# Tuning a helical minibinder against a CopM family metallochaperone

The target, a CopM family metallochaperone from Gammaproteobacteria: MKSTPLLFLVAAALSTYLWAADPDANPNIEQMHKDYMAPMSQMSESMHKGVMADDPDVAFASGMLAHHEGAVAMAKVQLKYGKDAQMRKLAENVIKTQEAEIVEMKAWLAKHPASGH

The starting binder, 93 residues long: MTPRERAREILREFAEEAREIRDLARRVFEEYPDLSEQQRGDVYVYLLDALEELLRIVEREAPDNEDLLEEAYRIKPETIFGIFELMDELRAR

A model of the two together, with the target as the first chain:
């Protein structure tokens, strides 16, 4: 299965976005609130399920994986809406550090039989 | 094709696609050096979401291949770091 059509669609969408983008557009605050609520809801449910594993190491990895995915999603919201340089840099650092930890936890879970998705 | 040969092909293709995403980021940031910080964030999110979808395809094609998945999972943050380095280079100009 080839993924090349997806990349062409991404490039086309970016070109359309860049052509139409208004650099002075005001942020949609109501949409920002909704964008935060979605990852918070997903994180809470997934963390609860993850920490209920019987193996303590699986519980930690599964729960923290869900936490980090939610934190990364919230950092993306900051990069979409936020204007303050310090808080935008913080969001970038959250993504950098927690994406690496997500990799470690996913790799560990894939090697352990209790990873039960 | 043997399962091992198929797994190597899947990983090679994902690695190439991740490089293409980084190359696309470079082209966009170089061609549009005056993007606002919000617009750069929008571009970044689009590219990261595309990378995540490509990784989900790898997960569906080789769900039980632990060594392949471990390597594929490392490619994502490496690509992300590369895109942030491009953003930092642009900001320094």
């Amino acid at each position: 299965m080839k993924s090349t059509p997806l990349l062409f669609l991404v490039a086309a969408a970016l070109s359309t976005y860049l052509w139409a983008a208004d650099p002075d557009a005001n942020p949609n605050i109501e949409q920002m609130h909704k964008d935060y609520m979605a990852p918070m809801s997903q994180m809470s449910e997934s963390m609860h399920k993850g920490v209920m594993a019987d193996d303590p190491d699986v519980a930690f990895a599964s729960g923290m994986l869900a936490h980090h995915e939610g934190a990364v999603a919230m950092a993306k919201v900051q990069l979409k809406y936020g204007k303050d340089a310090q808080m935008r840099k913080l969001a970038e650092n959250v993504i950098k550090t927690q994406e690496a930890e997500i990799v470690e936890m996913k790799a560990w879970l894939a090697k352990h039989p209790a990873s039960g998705h | 094709m043997t399962p091992r040969e198929r797994a190597r092909e899947i990983l090679r293709e994902f690695a190439e696609e991740a490089r293409e995403i980084r190359d696309l980021a470079r082209r966009v940031f170089e061609e549009y050096p005056d993007l606002s910080e919000q617009q750069r964030g929008d571009v970044y999110v689009y590219l990261l979401d595309a990378l995540e979808e490509l990784l989900r395809i790898v997960e569906r094609e080789a769900p039980d291949n632990e060594d392949l998945l471990e390597e594929a999972y490392r490619i994502k943050p490496e690509t992300i770091f590369g895109i942030f380095e491009l953003m930092d280079e642009l900001r320094a100009r």

The site has two parts. Binder helices 1 and 2 lie against the target's hydrophobic N-terminal helix, from Leu6 to Leu18. Binder helices 2 and 3 meet a more charged surface, where the target's Lys76, Glu92, Lys96, Glu99 and Lys106 surround its Ile95 and Val103.

Every structure and outcome here comes from computational prediction, with nothing measured in a lab. Each round mutates the running best, the top design so far.

## Round 1: A mutation in helix 3

The Lys76 to Tyr variant is predicted to be a much stronger binder than the starting design. The binder's Lys76 makes only a salt bridge, to the target's Glu99. Tyrosine hydrogen-bonds to that glutamate and also packs against it and the target's Val103. The likely advantage is that one side chain now serves both a polar and a nonpolar neighbour. Tyr76 is carried forward.

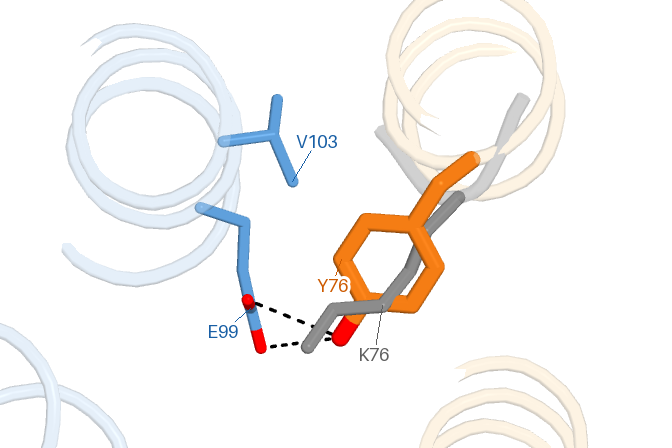
Lys76 to Tyr beside the target's Glu99 and Val103, with the old side chain gray, the new one orange and target residues blue. The close-ups each come from a single predicted structure, whose polar contacts are dashed; only those that persist from model to model count as bonds in the text.

## Round 2: Mutations in helices 2 and 3

With Asp49 to Thr, Glu52 to Asp, Glu61 to Lys and Ile80 to Tyr, binding is expected to fall sharply. In the running best, the binder's Asp49 and Glu52 pair with the target's Lys76, Ile80 rests on its Glu99, and Glu61 grazes its Lys2. Removing one acid and shortening the other could weaken the hold on Lys76, but the variant has no reliable modelled pose to check. The set is dropped.

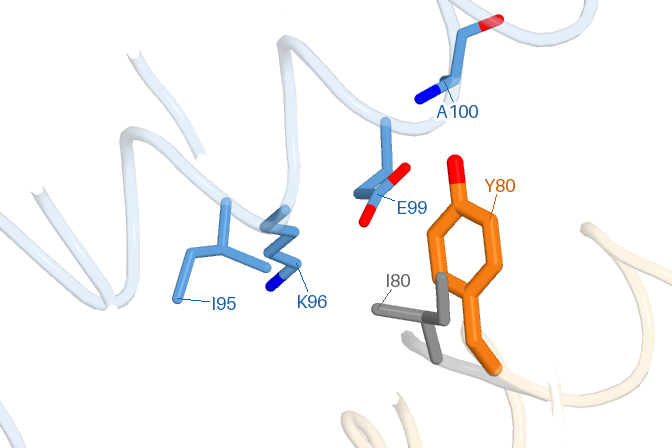
Ile80 to Tyr near the target's Ile95, Lys96, Glu99 and Ala100.

## Round 3: Mutations in helices 1 and 2

Together, Glu17 to Thr, Tyr44 to Val, Leu47 to Tyr and Glu59 to Leu make the predicted interaction far weaker. Beforehand, the binder's Glu17 hydrogen-bonds to the target's Ser3, Leu47 sits against its Leu14, Glu59 pairs with its Lys106, and Tyr44 makes only light contact. Lost polar contacts or crowding at Leu14 could each contribute. The variant cannot be placed with confidence and is discarded.

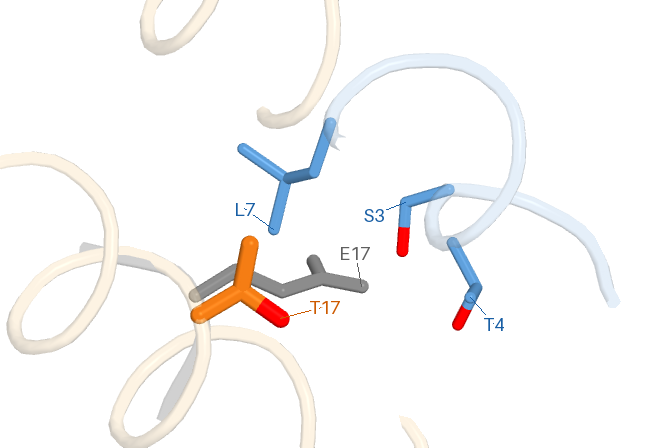
Glu17 to Thr, laid onto the earlier design's pose, near the target's Ser3, Thr4 and Leu7.

## Round 4: A mutation in helix 3

The Tyr76 to Asn variant is predicted to bind far more weakly than the running best. No trustworthy pose emerges. Asparagine can form hydrogen bonds, but it probably lacks the reach and broad surface that let tyrosine engage the target's Glu99 and Val103 together. Tyr76 stays.

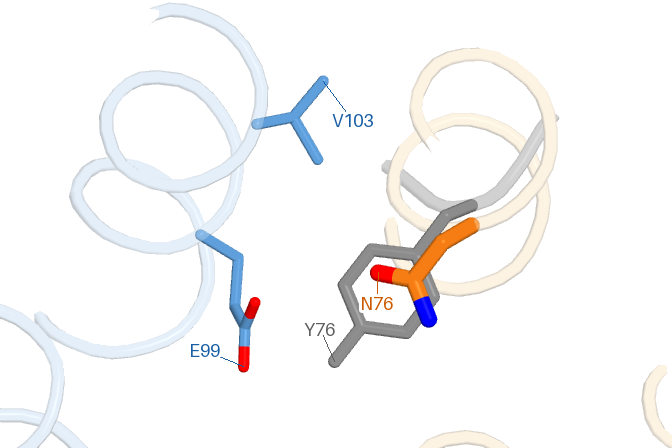
Tyr76 to Asn beside the target's Glu99 and Val103.

## Round 5: A mutation in helix 3

With Phe81 to Ala, binding is expected to increase. The binder's phenylalanine lies against the target's Lys96, which alanine only brushes. Meanwhile, the binder's Ile80 gains contact with Lys96, and its Glu37 forms a salt bridge with the target's Arg88. Removing the ring may let the helices settle more comfortably, though contact at position 81 alone does not explain the gain. Ala81 joins the running best.

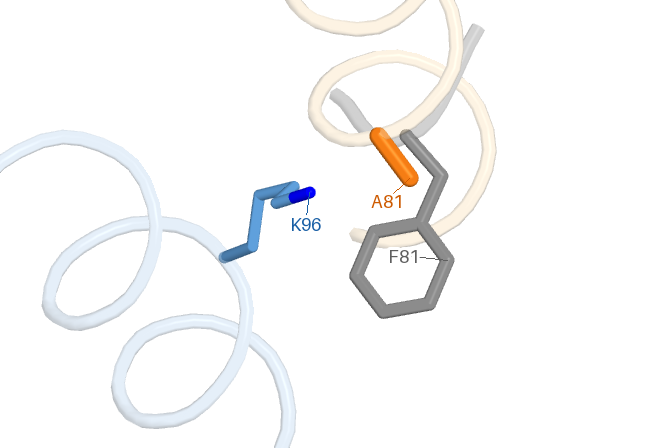
Phe81 to Ala beside the target's Lys96.

## Round 6: A mutation in helix 3

Relative to the running best, Tyr76 to Val weakens the predicted interaction. Valine still touches the target's Val103 but loses both the hydrogen bond and the packing with its Glu99. A short hydrophobic side chain seems to do only part of tyrosine's job, so Tyr76 remains.

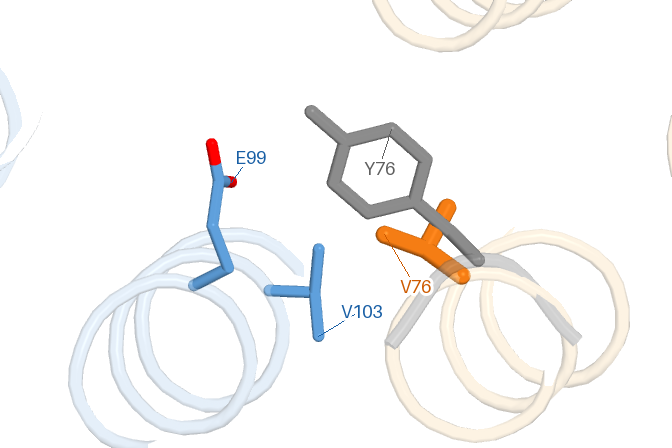
Tyr76 to Val beside the target's Glu99 and Val103.

## Round 7: A mutation in helix 3

The Phe84 to Tyr variant is about level with the running best in predicted binding. The binder's Phe84 touches the target's Leu79, Glu92, Ile95 and Lys96, while tyrosine keeps only Glu92 and Lys96. Elsewhere, the binder's Tyr44 gains a hydrogen bond to the Glu92 backbone, and its Glu37 loses the salt bridge to the target's Arg88. These shifts may cancel. Phe84 is retained.

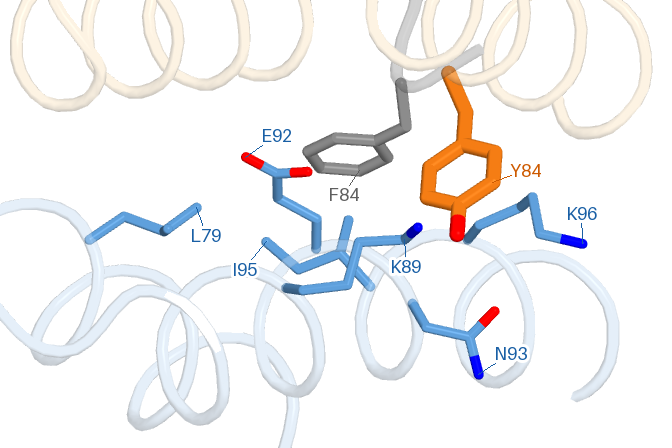
Phe84 to Tyr among the target's Leu79, Lys89, Glu92, Asn93, Ile95 and Lys96.

## Round 8: Mutations in all three helices

Once Glu17 to Lys, Leu24 to Phe, Val58 to Ala and Tyr73 to Asp are combined, binding is expected to drop steeply. In the running best, the binder's Tyr73 covers the target's Val103, Lys106 and Ala107, and a small acid would plausibly leave that patch bare. However, Leu24 against the target's Ala11 and Leu14, Glu17 against its Ser3 and Leu7, and Val58, without steady target contact, change too. No dependable pose is found, and none is kept.

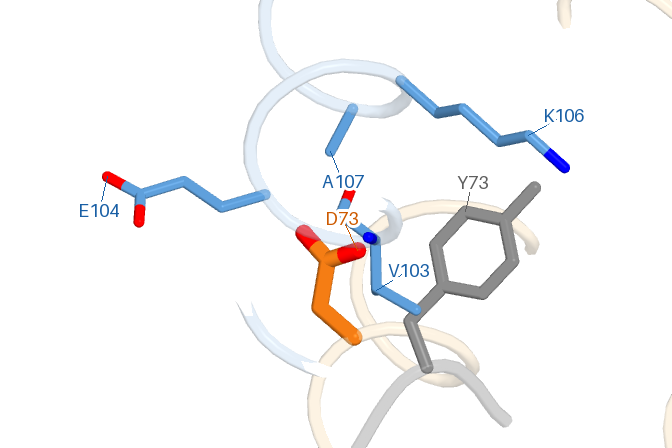
Tyr73 to Asp near the target's Val103, Glu104, Lys106 and Ala107.

## Round 9: Mutations in helices 2 and 3

Glu37 to Ala, Asp42 to Asn, Tyr76 to Ala and Ile80 to Ala together make the modelled interaction much weaker. The binder's Ala37 keeps a backbone hydrogen bond to the target's Arg88 but loses the salt bridge. Asn42 still touches the target's Tyr17, without aspartate's hydrogen bond. Ala76 and Ala80 make no lasting contact, giving up packing on the target's Lys96, Glu99 and Val103. That fits the earlier results at position 76, though the causes cannot be separated. The running best stands.

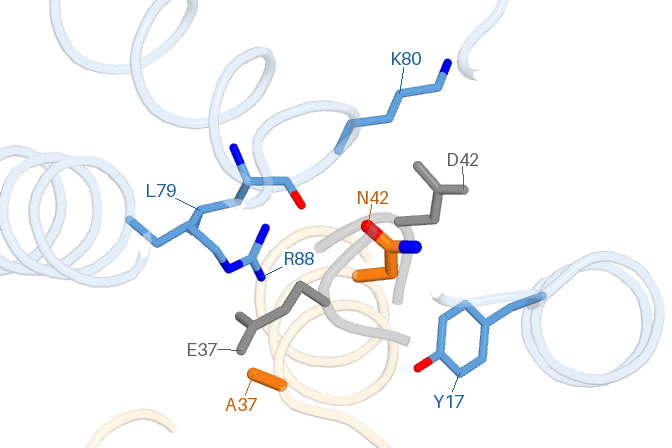
Asp42 to Asn and Glu37 to Ala, with the target's Tyr17, Leu79, Lys80 and Arg88.

## Round 10: Mutations in helices 2 and 3

The variant with Gln39 to Asp, Leu48 to Ile, Glu52 to Lys and Asp88 to Glu is predicted to be a stronger binder than the running best. The binder's Glu52 pairs with the target's Lys76 but sits near the like-charged Glu99. Lys52 instead forms salt bridges with the target's Glu69 and Glu99, plausibly turning repulsion into attraction.

The binder's Asp39 trades glutamine's contact with the target's Pro23 for a hydrogen bond to its Tyr17. Ile48 keeps contact with the target's Ile95 but leaves its Lys76. The longer Glu88 reaches the target's Lys89 for a salt bridge, although it also nears the acidic Glu92. No mutation can be credited alone, and all four are carried forward.

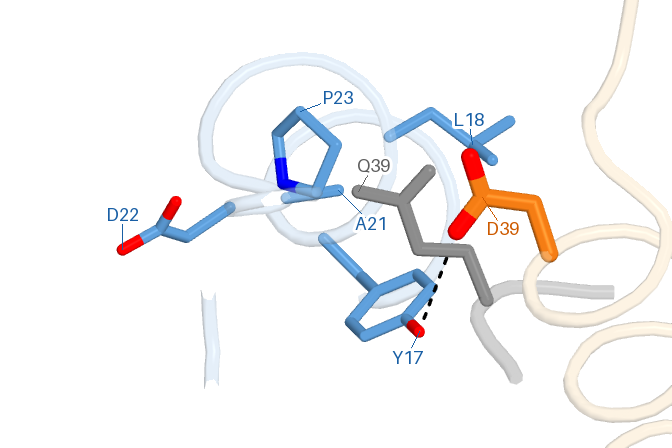
Gln39 to Asp near the target's Tyr17, Leu18, Ala21, Asp22 and Pro23.

## Round 11: Mutations in all three helices

With Ile10 to Arg, Glu13 to Phe, Glu59 to Ile and Glu66 to Asp, binding is expected to decrease greatly. The binder's Glu13 hydrogen-bonds to the backbone of the target's Met1, and Glu59 pairs with its Lys106. Neither hydrophobic replacement can do the same. Ile10 and Glu66 only skim the target. With no credible pose, the cause stays uncertain, and the set is left behind.

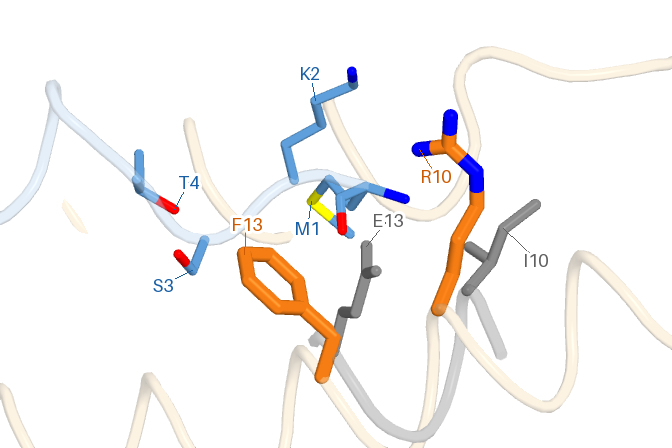
Glu13 to Phe and Ile10 to Arg, laid onto the earlier design's pose, near the target's Met1, Lys2, Ser3 and Thr4.

## Round 12: A mutation in helix 3

Tyr76 to Arg makes the predicted interaction far weaker. Arginine forms a salt bridge with the target's Glu99 but gives up the packing on Glu99 and Val103, much like the original lysine. The binder's Lys52 also loses its own bridge to Glu99, perhaps through competition. Charge pairing seems a poor substitute for the ring, and Tyr76 is kept.

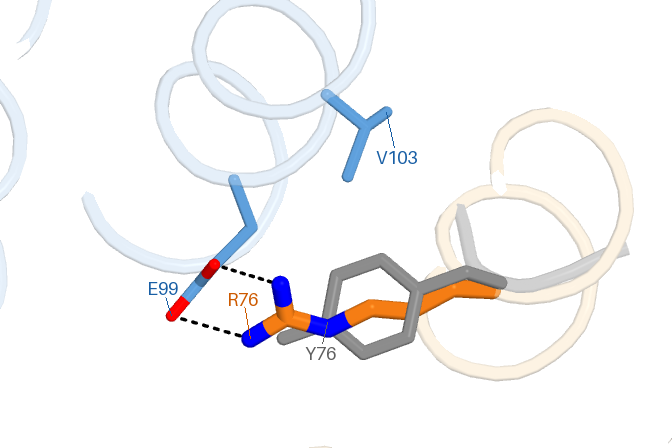
Tyr76 to Arg beside the target's Glu99 and Val103.

## Round 13: Mutations in helices 2 and 3

The variant with Asp42 to Val, Tyr73 to Arg, Pro77 to Glu and Phe84 to Glu is predicted to be a much weaker binder. Valine cannot replace aspartate's hydrogen bond to the target's Tyr17. The other mutations put charges where the binder's Tyr73 and Pro77 cover the target's Val103, and where Phe84 lies against its Glu92. Burying those charges could be costly, but no convincing pose is available to confirm it. The set is dropped.

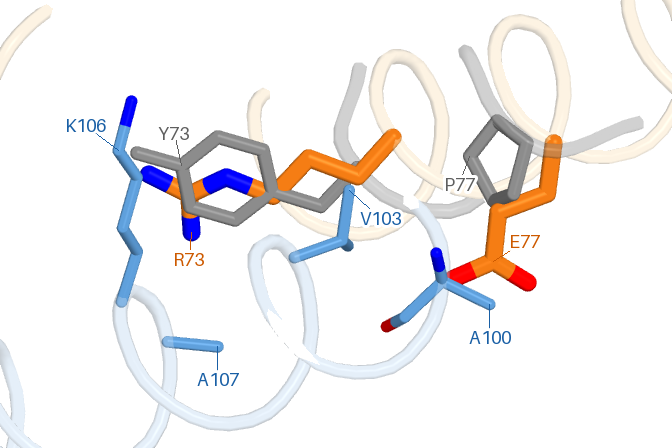
Tyr73 to Arg and Pro77 to Glu near the target's Ala100, Val103, Lys106 and Ala107.

## Round 14: A mutation in helix 3

With Leu86 to Ala, binding is expected to decrease. Neither side chain touches the target consistently, so direct contacts do not explain this. Leucine may support the binder's own fold, and the binder's Tyr44 does lose its hydrogen bond to the target's Glu92 backbone. Leu86 stays.

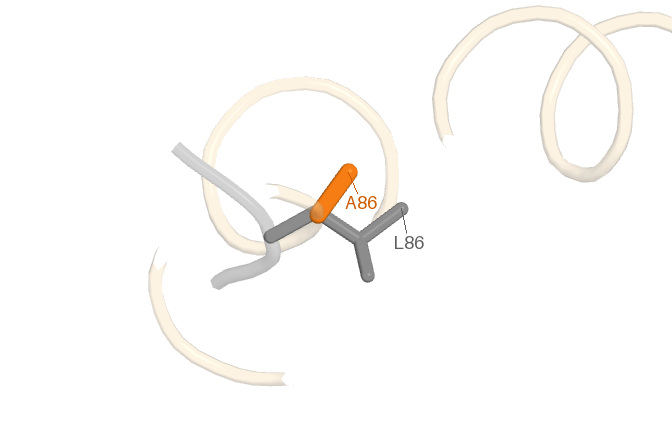
Leu86 to Ala, with no target residue close enough to draw.

## Round 15: A mutation in helix 2

Glu53 to Leu leaves the predicted interaction about as strong as before. The binder's leucine packs against the target's Leu6, which glutamate scarcely reaches. The match is chemically sensible, but the contact may be too peripheral to matter. Glu53 is retained.

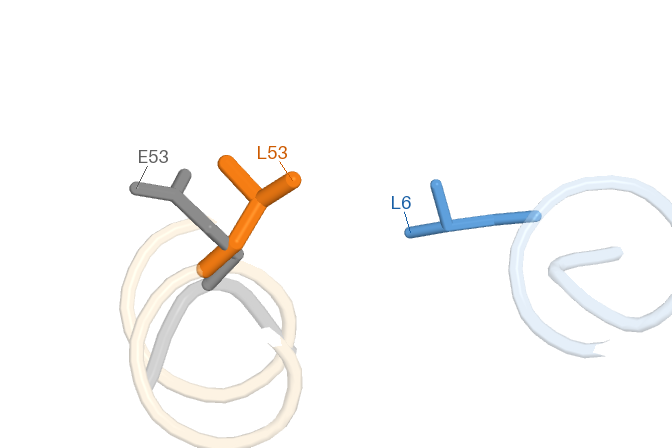
Glu53 to Leu beside the target's Leu6.

## Round 16: A mutation in helix 3

The Phe84 to Tyr variant, now made on the updated running best, shows essentially no change in predicted binding. Both rings lie against the target's Glu92, Asn93 and Lys96, and the hydroxyl adds no hydrogen bond to the target. As in round 7, either ring seems to serve. Phe84 remains.

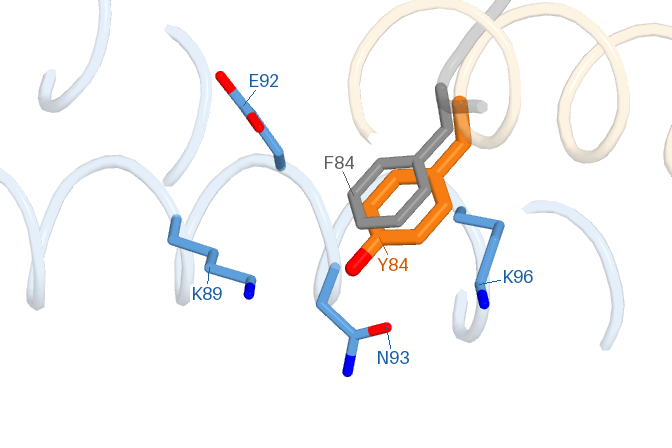
Phe84 to Tyr near the target's Lys89, Glu92, Asn93 and Lys96.

## Round 17: Mutations in all three helices

With Leu24 to Phe, Tyr44 to Arg, Glu61 to Leu and Ile80 to Arg, binding is expected to fall a long way. The arginines replace the binder's Tyr44, which packs on the target's Glu92 and Ile95, and Ile80, which packs on its Lys96 and Glu99. They may suit this close packing poorly, while Phe24 may crowd the target's Ala11 and Leu14. Glu61 has little contact to lose. The pose is too uncertain to assign a cause, and nothing is kept.

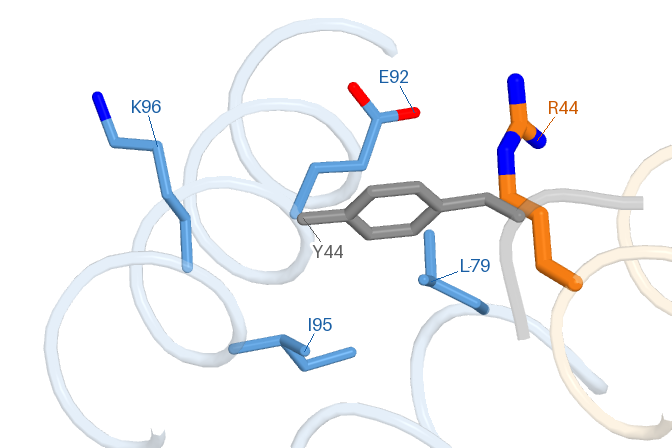
Tyr44 to Arg, laid onto the earlier design's pose, near the target's Leu79, Glu92, Ile95 and Lys96.

## Round 18: A mutation in helix 2

Relative to the running best, Tyr44 to His weakens the predicted interaction. The binder's tyrosine hydrogen-bonds to the backbone of the target's Glu92 and packs on Glu92 and Ile95. Histidine holds no steady contact, probably because its smaller, more polar ring falls short. The binder's Ile48 also slips off Ile95. Tyr44 stays.

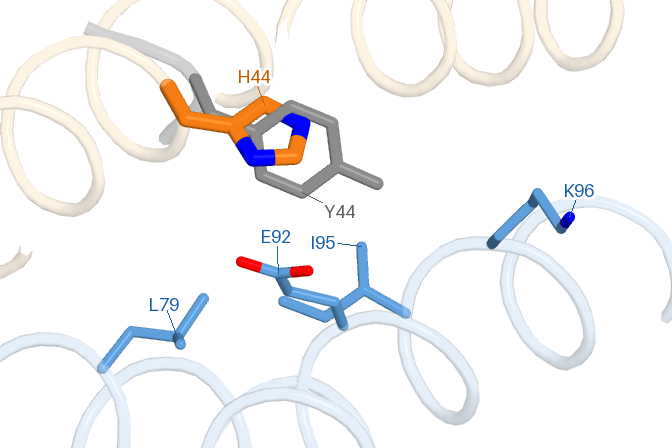
Tyr44 to His near the target's Leu79, Glu92, Ile95 and Lys96.

## The best design

The round 10 design is the best overall, with a confidently modelled interface and much stronger predicted binding than the start. It carries Gln39 to Asp, Leu48 to Ile, Glu52 to Lys, Lys76 to Tyr, Phe81 to Ala and Asp88 to Glu.

Its sequence is: MTPRERAREILREFAEEAREIRDLARRVFEEYPDLSEQDRGDVYVYLIDALKELLRIVEREAPDNEDLLEEAYRIYPETIAGIFELMEELRAR

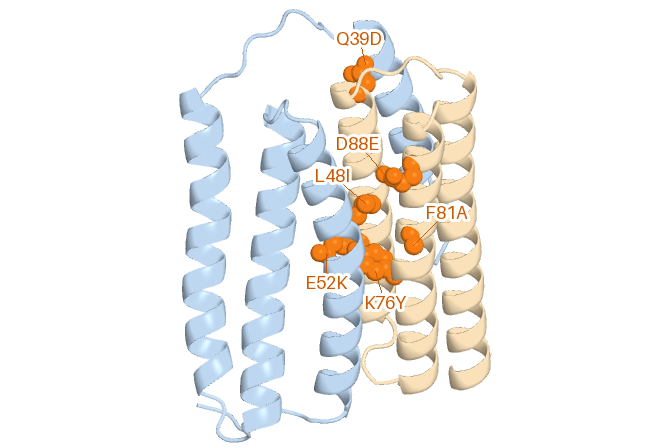
The whole final complex, with the target pale blue, the binder pale orange and side chains that differ from the start as orange spheres.

## What this target wants from a binder

The predictions most clearly favor tyrosine at binder position 76, where it spans the target's Glu99 and Val103. They also prefer tyrosine to histidine at 44, alanine to phenylalanine at 81, and leucine to alanine at 86. Position 84 accepts phenylalanine or tyrosine, and 53 accepts glutamate or leucine.

Other preferences rest on modelled contacts and grouped mutations, so they are less certain. The binder's Ile21, Leu24, Val28, Val43 and Leu47 give the target's N-terminal helix a hydrophobic partner, while Tyr73, Pro77 and Ile80 cover the stretch from its Lys96 to Ala107. Around this packing, the favored design places acids at 39 and 42 for the target's Tyr17, and at 49, 59 and 88 for its Lys76, Lys106 and Lys89. A lysine at 52 meets its Glu69 and Glu99.

The predictions argue against short or positively charged side chains at binder position 76, and against replacing several established contacts at once, especially by putting charges where rings and hydrophobic side chains now pack.